The starting design is a 69-residue minibinder set against an alkylmercury lyase family protein from Actinomycetota.

Target sequence: MDEHDLQLRRALLEAFAAGAPLPEADYRSLAAQHVVALDDDGRVLMAHPFANHTAGARVDCGGRTWWGNCAWDAFGIVAALGLQDATITAQGVTLPRDGDAVFGVLVPASHWWDDIAFT

Starting binder sequence: QRYREYRGKITKVEKPSDDTYAISFFVKDEDLGEFNVTVYQDKNGNFSIESEKPIPDDNVSQMYLRPAN

A model of the two together, with the target as the first chain:
């Protein structure tokens, strides 16, 4: 990633963090590098860990709200912003920051027989 | 395809570098016993797993996270 792309990405992430308008710029280079996702009009849809949509997960802290594309991204927002007492909500369910959780890893079909034998 | 689930306690949520996020788990598994796992995300949102015991990681782009109840 060249210096122009690094500065643009940082400005974009700072705008998400502040809840400010996103910079007017050409994001195609960042999208080609998979650090942003664009809609059909070339507008930023997502810049990890932030999302410009509300269909994924929300982070609430100090009267501020941020959005991530999924639950994992919401934890990324908490970490990136150093949020202390944030609430993470995905699909109407509050996720623990330091409590009991379940994570699932996808098992390809080629491994199902081995997994069944050990589980 | 199906998911293999691991139950544990989130022990740390941190940003180890400018480009990396990490969630650490203390897992209690019926078959593998007790062990630590850290799930990383890079600047692209790609997952990688560091685990004290072997767990499936062939397709880490498809992981989920939910409350234990």
């Amino acid at each position: 990633m060249d210096e122009h792309d690094l500065q643009l990405r940082r400005a974009l992430l700072e705008a998400f963090a502040a809840g400010a308008p996103l910079p007017e710029a050409d994001y195609r280079s960042l999208a080609a590098q998979h650090v942003v996702a664009l809609d059909d009009d070339g507008r930023v849809l997502m810049a990890h860990p932030f999302a410009n949509h509300t269909a994924g997960a929300r982070v609430d802290c100090g009267g501020r709200t941020w959005w991530g594309n999924c639950a994992w991204d919401a934890f990324g927002i908490v970490a990136a912003l150093g949020l202390q007492d944030a609430t993470i909500t995905a699909q109407g369910v509050t996720l623990p920051r330091d409590g009991d959780a379940v994570f699932g890893v996808l098992v390809p079909a080629s491994h199902w027989w081995d997994d069944i034998a050990f589980t | 395809q199906r998911y293999r689930e691991y139950r544990g306690k989130i022990t740390k949520v941190e940003k180890p570098s400018d480009d990396t996020y990490a969630i650490s788990f203390f897992v209690k598994d019926e078959d593998l016993g007790e062990f630590n796992v850290t799930v990383y995300q890079d600047k692209n949102g790609n997952f990688s797993i560091e685990s004290e015991k072997p767990i499936p990681d062939d397709n880490v782009s498809q992981m989920y996270l939910r409350p234990a109840n």

Nothing is measured in the laboratory: all structures are computed, and each effect is judged from the predicted interface.

The binder's first and fifth strands flank a target strand running from Asp100 to Val107 and pair with it through backbone hydrogen bonds. Nonpolar side chains across the binder's sheet cover target Trp72 and Phe75, both in a helix, and target Phe103. Further along, binder Gln41 hydrogen-bonds to target His48 and Asp73, and binder Asp19 forms a salt bridge with target Arg9. Each mutant is made from, and compared with, the current lead, which at first is this design.

## Mutant 1

Binder methionine 63, in the fifth strand, rests against target Trp72 and Phe103. Consider methionine 63 to valine. Relative to the current lead, predicted affinity is greatly lowered, and methionine stays. Val63 still meets target Trp72 but no longer reaches Phe103, suggesting that a short, branched side chain cannot span the two rings.

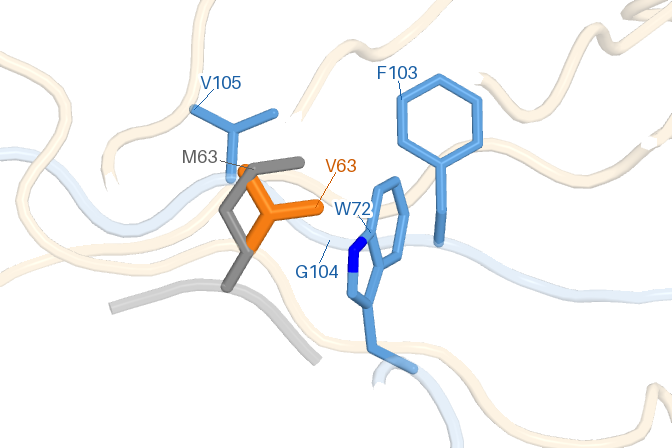
Methionine 63 to valine, with the old side chain in gray, the new one in orange, and target residues including Trp72 and Phe103 in blue. The close-ups each come from a single predicted structure, whose polar contacts are dashed; the description keeps to bonds found in a majority of the models.

## Mutant 2

Leucine 65 to isoleucine alters a fifth-strand residue touching target Trp72 and Phe75. The result is approximate parity in predicted affinity, and the lead keeps leucine. Ile65 retains both contacts and adds target Ala101, so the site appears to tolerate a differently branched nonpolar side chain of equal size.

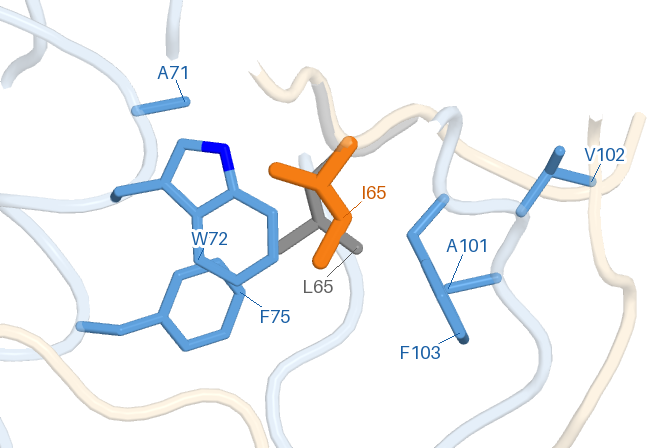
Leucine 65 to isoleucine beside target Trp72, Phe75 and Ala101.

## Mutant 3

Tyrosine 21 to methionine is paired with lysine 43 to leucine. The second-strand tyrosine covers target His48, Pro49, Gly76 and Ala80, while the loop lysine lies against target Arg9 and Val35. Predicted affinity after these replacements stands below that of the current lead, and neither is kept.

Met21 trades target Pro49 and Ala80 for Trp72 and Phe75, and Leu43 trades target Arg9 for His48. Binder Gln41 also loses its hydrogen bond to target Asp73. Any of these shifts could contribute.

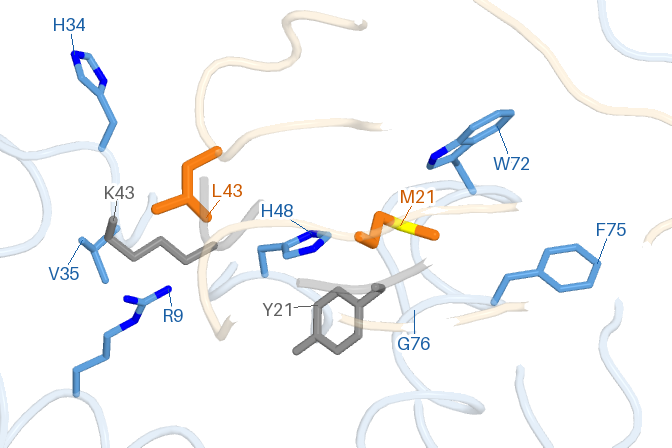
Tyrosine 21 to methionine and lysine 43 to leucine, with target Arg9, Val35, His48 and Trp72.

## Mutant 4

Valine 37 to methionine and glutamine 41 to glutamate both fall in the third strand. The valine touches target Phe103; the glutamine bonds to target His48 and Asp73 and leans on Trp72. Under these replacements, modelled binding is much worse, and both are dropped.

Met37 keeps its contact. Glu41 now hydrogen-bonds to target Trp72, losing the earlier bonds and bringing a negative charge close to target Asp73. Repulsion is a plausible cause, although the methionine's share is unknown.

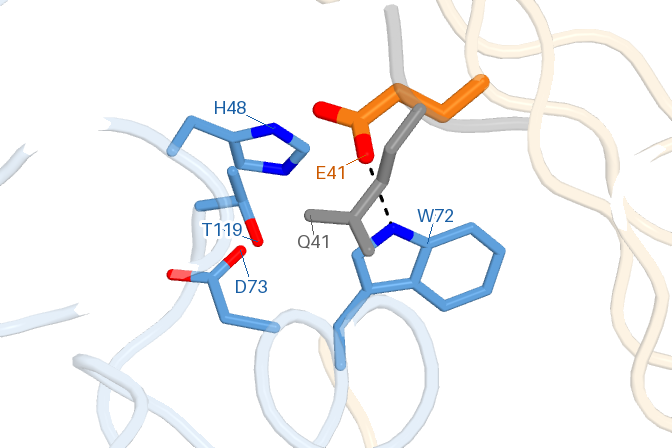
Glutamine 41 to glutamate near target His48, Trp72 and Asp73.

## Mutant 5

Valine 13 to alanine accompanies proline 67 to arginine. The first-strand valine contacts target Phe75, and the fifth-strand proline sits against target Val93 and Leu95. For this mutant, predicted affinity declines steeply, leaving the lead unchanged. No reliable bound arrangement emerges. Shrinking one nonpolar side chain, charging the other, or both may be responsible.

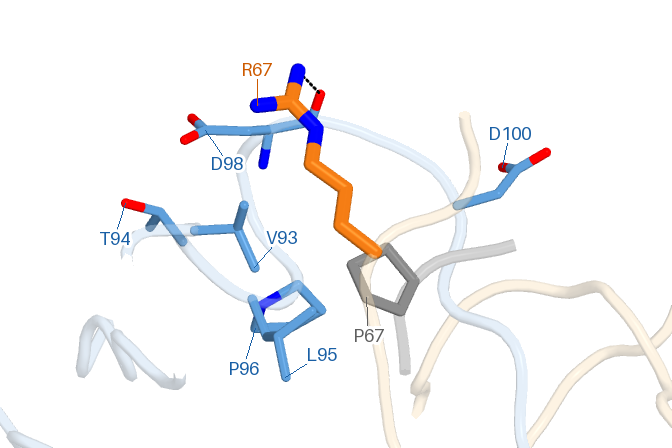
Proline 67 to arginine, with target Val93, Leu95 and Asp100.

## Mutant 6

Tyrosine 6 to tryptophan enlarges a first-strand ring lying on target Phe103 and Val105. Owing to this replacement, the complex is predicted to weaken, and tyrosine stays. Trp6 preserves the backbone pairing and packing with target Phe103 but loses Val105, while binder Tyr3 and Met63 also shed contacts. The larger ring probably unsettles its neighbours.

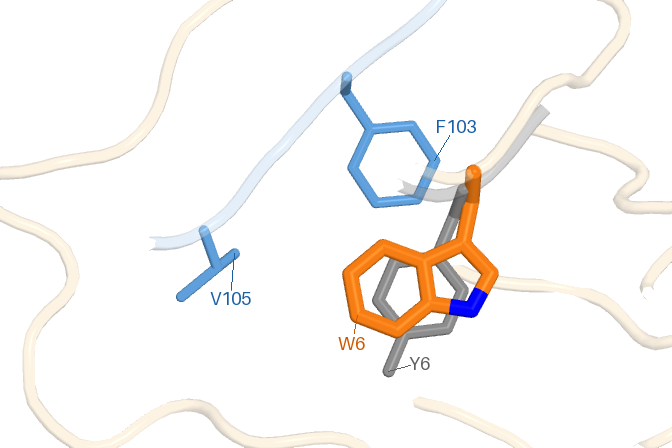
Tyrosine 6 to tryptophan beside target Phe103 and Val105.

## Mutant 7

Binder tyrosine 3, in the first strand, lies along target Gly104, Val105 and Leu106. Consider tyrosine 3 to isoleucine. Computed affinity is lowered relative to the current lead, which is retained. Ile3 misses target Val105, and binder Gln62 loses its backbone bond to target Leu106. A broad ring may cover this stretch of strand better than a compact aliphatic group.

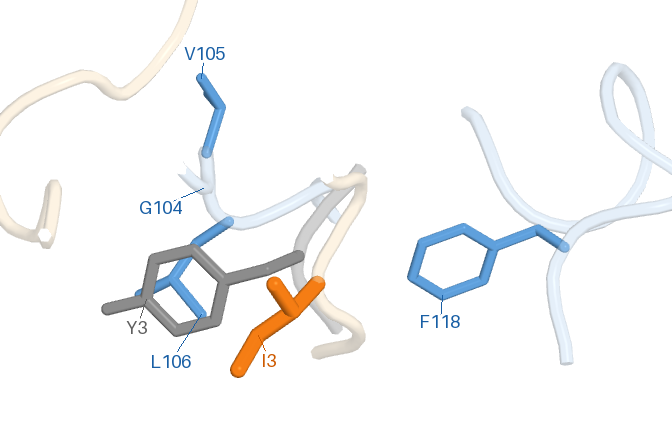
Tyrosine 3 to isoleucine, with target Gly104, Val105 and Leu106.

## Mutant 8

Tyrosine 21 to glycine removes the ring that covers target His48, Pro49, Gly76 and Ala80. The mutant gives a large predicted affinity loss and is set aside. Its position on the target cannot be modelled with confidence. Glycine presumably leaves this patch bare, and its flexibility may also loosen the binder's second strand.

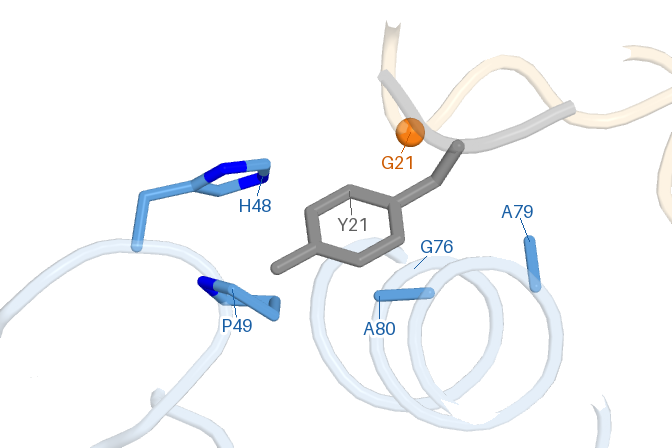
Tyrosine 21 to glycine, with target His48, Pro49, Gly76 and Ala80.

## Mutant 9

Isoleucine 10 to arginine comes with asparagine 44 to arginine. The first-strand isoleucine nestles among target Phe75, Arg97 and Ala101, and the loop asparagine bonds to the backbone of target Gln33 and His34. Expected affinity afterwards stands far below that of the current lead, and neither is adopted.

The binder finds no dependable placement. A positive charge in a largely nonpolar site beside target Arg97 is a likely problem, but the two effects cannot be separated.

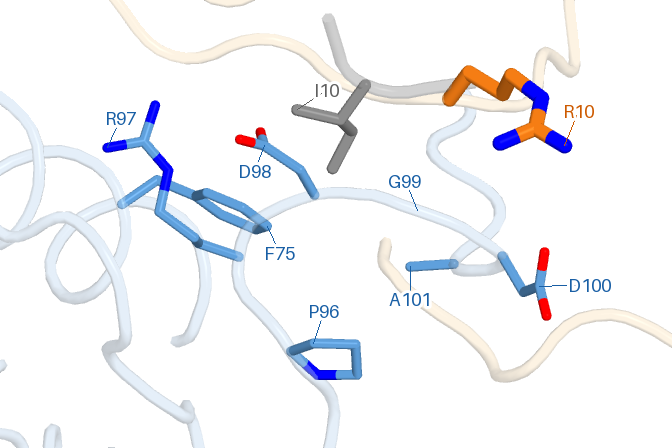
Isoleucine 10 to arginine near target Phe75, Arg97 and Ala101.

## Mutant 10

Valine 37 to leucine is combined with tyrosine 64 to glycine. The valine touches target Phe103, while the fifth-strand tyrosine lies over target Gly104 and pairs with its backbone. Under these replacements, predicted binding is far worse, and the lead stands.

Leu37 keeps its contact and Gly64 its backbone bond, but the packing over target Gly104 disappears, and binder Val27 leaves target Phe103. Glycine may destabilize the strand, or leucine may crowd its neighbours.

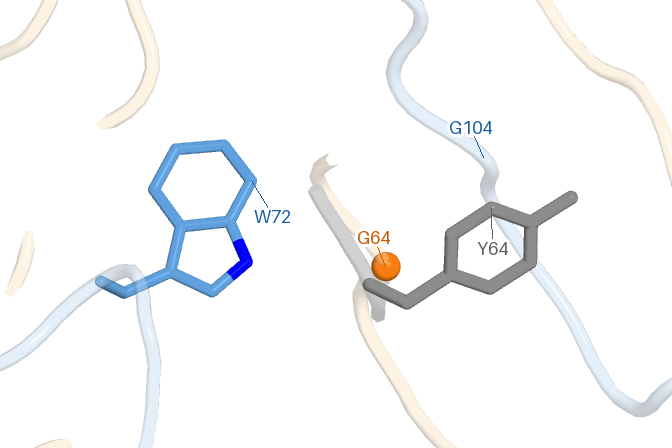
Tyrosine 64 to glycine beside target Trp72 and Gly104.

## Mutant 11

Leucine 65 to lysine changes the fifth-strand side chain resting on target Trp72 and Phe75. For this mutant, computed affinity declines sharply, and leucine remains. No trustworthy complex is obtained. Since isoleucine is tolerated here, the likely cost is burying a charge against the aromatic rings.

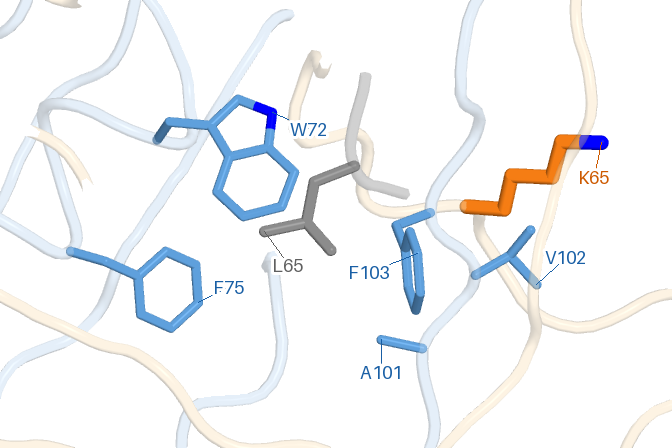
Leucine 65 to lysine, laid onto the earlier design's pose, with target Trp72, Phe75 and Phe103.

## Mutant 12

Tyrosine 3 to leucine is joined by lysine 15 to valine. The tyrosine spans target Gly104 to Leu106, and the loop lysine reaches target Ala79 and Ala80. Owing to the pair, the complex is expected to weaken, and both are discarded.

Leu3 loses target Val105, and Val15 loses target Ala80. The first loss echoes isoleucine at position 3 and fits a preference for a ring, though the valine may also contribute.

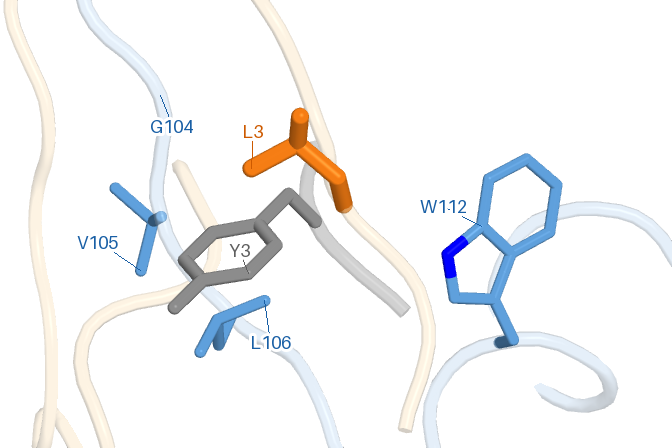
Tyrosine 3 to leucine, with target Gly104, Val105 and Leu106.

## Mutant 13

Isoleucine 10 to lysine is made together with isoleucine 55 to phenylalanine. The former position contacts target Phe75, Arg97 and Ala101; the latter, in a loop, only grazes target Phe103. Predicted affinity after both stands far below that of the current lead, which is kept.

The binding arrangement is too uncertain to describe. As with arginine, a positive charge at position 10 is suspect, but again it is not tested alone.

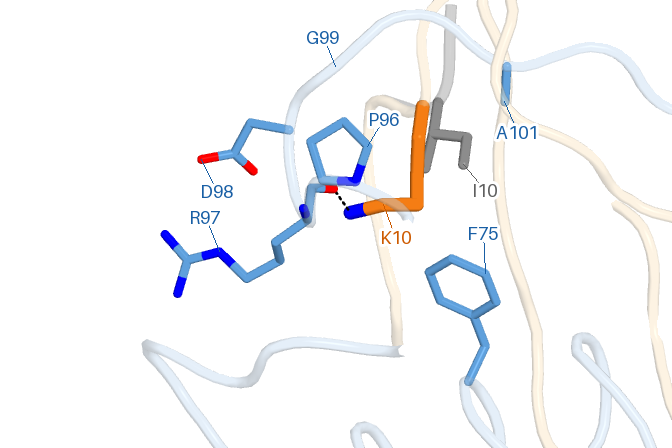
Isoleucine 10 to lysine near target Phe75, Arg97 and Ala101.

## Mutant 14

Tyrosine 21 to phenylalanine is paired with asparagine 44 to lysine. The tyrosine covers target His48, Pro49, Gly76 and Ala80, and the asparagine bonds to the backbone of target Gln33 and His34. Under these replacements, predicted binding is better, and this mutant becomes the current lead.

Phe21 covers the same patch, while Lys44 touches target His34 without the former hydrogen bonds. These contacts do not explain the gain. Removing a hydroxyl might make the ring easier to bury, but neither replacement can be credited alone.

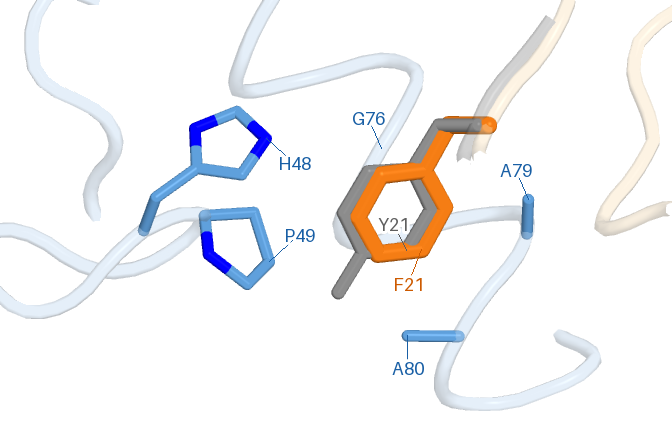
Tyrosine 21 to phenylalanine, with target His48, Pro49, Gly76 and Ala80.

## Mutant 15

Tyrosine 64 to threonine shrinks the fifth-strand residue that lies over target Gly104 and pairs with its backbone. For this mutant, predicted affinity improves, and Thr64 joins Phe21 and Lys44 in the current lead.

Thr64 keeps the pairing, bonds through its hydroxyl to the backbone of target Gly104, and bonds through its own backbone to target Trp72. Binder Ser61 also gains a backbone bond with target Leu106. Threonine favors strands and may tighten this pairing, whereas the glycine tried earlier offers neither that preference nor a hydroxyl.

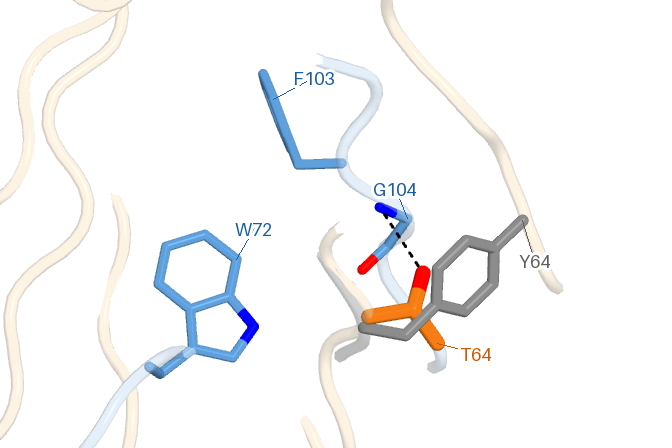
Tyrosine 64 to threonine beside target Trp72, Phe103 and Gly104.

## Mutant 16

Glycine 45 to glutamate adds a side chain at a fourth-strand position that just brushes target His48. Owing to this replacement, the complex is predicted to weaken greatly, and glycine stays.

Glu45 presses against target His48 and approaches Asp73, while binder Gln41 and Thr64 lose contacts with target Trp72. Repulsion from target Asp73 is plausible, as with glutamate at position 41, and added bulk may matter too.

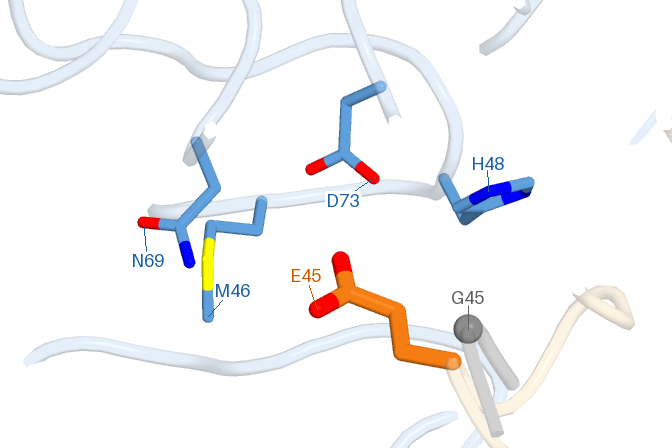
Glycine 45 to glutamate near target His48 and Asp73.

## Mutant 17

Valine 13 to isoleucine accompanies glutamine 41 to alanine. In the current lead, the valine touches target Phe75, and the glutamine lies against target His48 and Trp72 while bonding to Asp73. With both replaced, predicted affinity is lowered, and neither is carried forward.

Ile13 additionally reaches target Val78, Ala79 and Arg97, but Ala41 makes no lasting contact, and binder Phe21 slips off target Pro49 and Ala80. Losing the glutamine may outweigh the added packing, or the isoleucine may itself displace the ring.

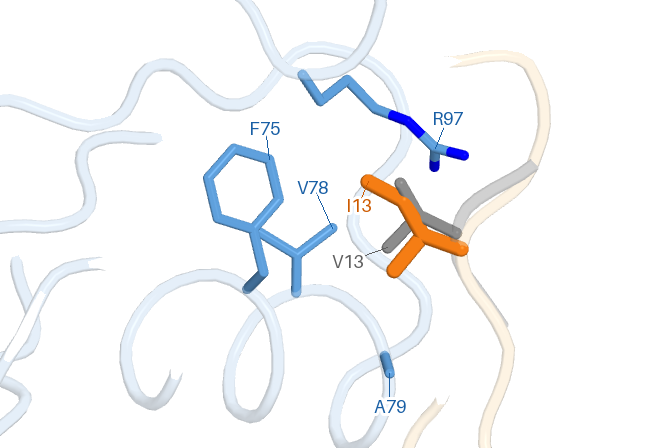
Valine 13 to isoleucine, with target Phe75, Val78, Ala79 and Arg97.

## The resulting design

The best design is mutant 15, which carries tyrosine 21 to phenylalanine, asparagine 44 to lysine and tyrosine 64 to threonine. Its predicted binding is far better than that of the starting design, and its interface is modelled with confidence.

Final binder sequence: QRYREYRGKITKVEKPSDDTFAISFFVKDEDLGEFNVTVYQDKKGNFSIESEKPIPDDNVSQMTLRPAN

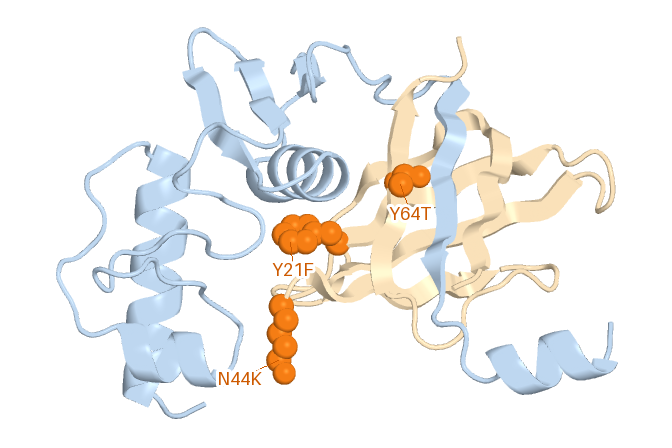
The whole final complex, with the target in pale blue, the binder in pale orange, and side chains that differ from the start as orange spheres.

The predictions favor a binder whose first and fifth strands pair along both edges of the target strand from Asp100 to Val107. On those binder strands, they prefer tyrosine at positions 3 and 6 and a small, hydrogen-bonding threonine at 64. Target Trp72, Phe75 and Phe103 call for nonpolar cover: a long methionine at binder position 63, leucine or isoleucine at 65, and probably isoleucine at 10. An aromatic ring at binder position 21 suits the patch around target His48 and Pro49, with phenylalanine doing best in company with binder Lys44. A neutral hydrogen-bond donor at binder position 41 appears to suit target Asp73, although that evidence comes from paired replacements.

The predictions argue against acidic side chains near target Asp73, positive charge at binder position 65 and probably 10, and glycine in place of the rings at 21 and probably 64. They also disfavor a short valine at 63, aliphatic side chains at 3 and the larger tryptophan ring at 6.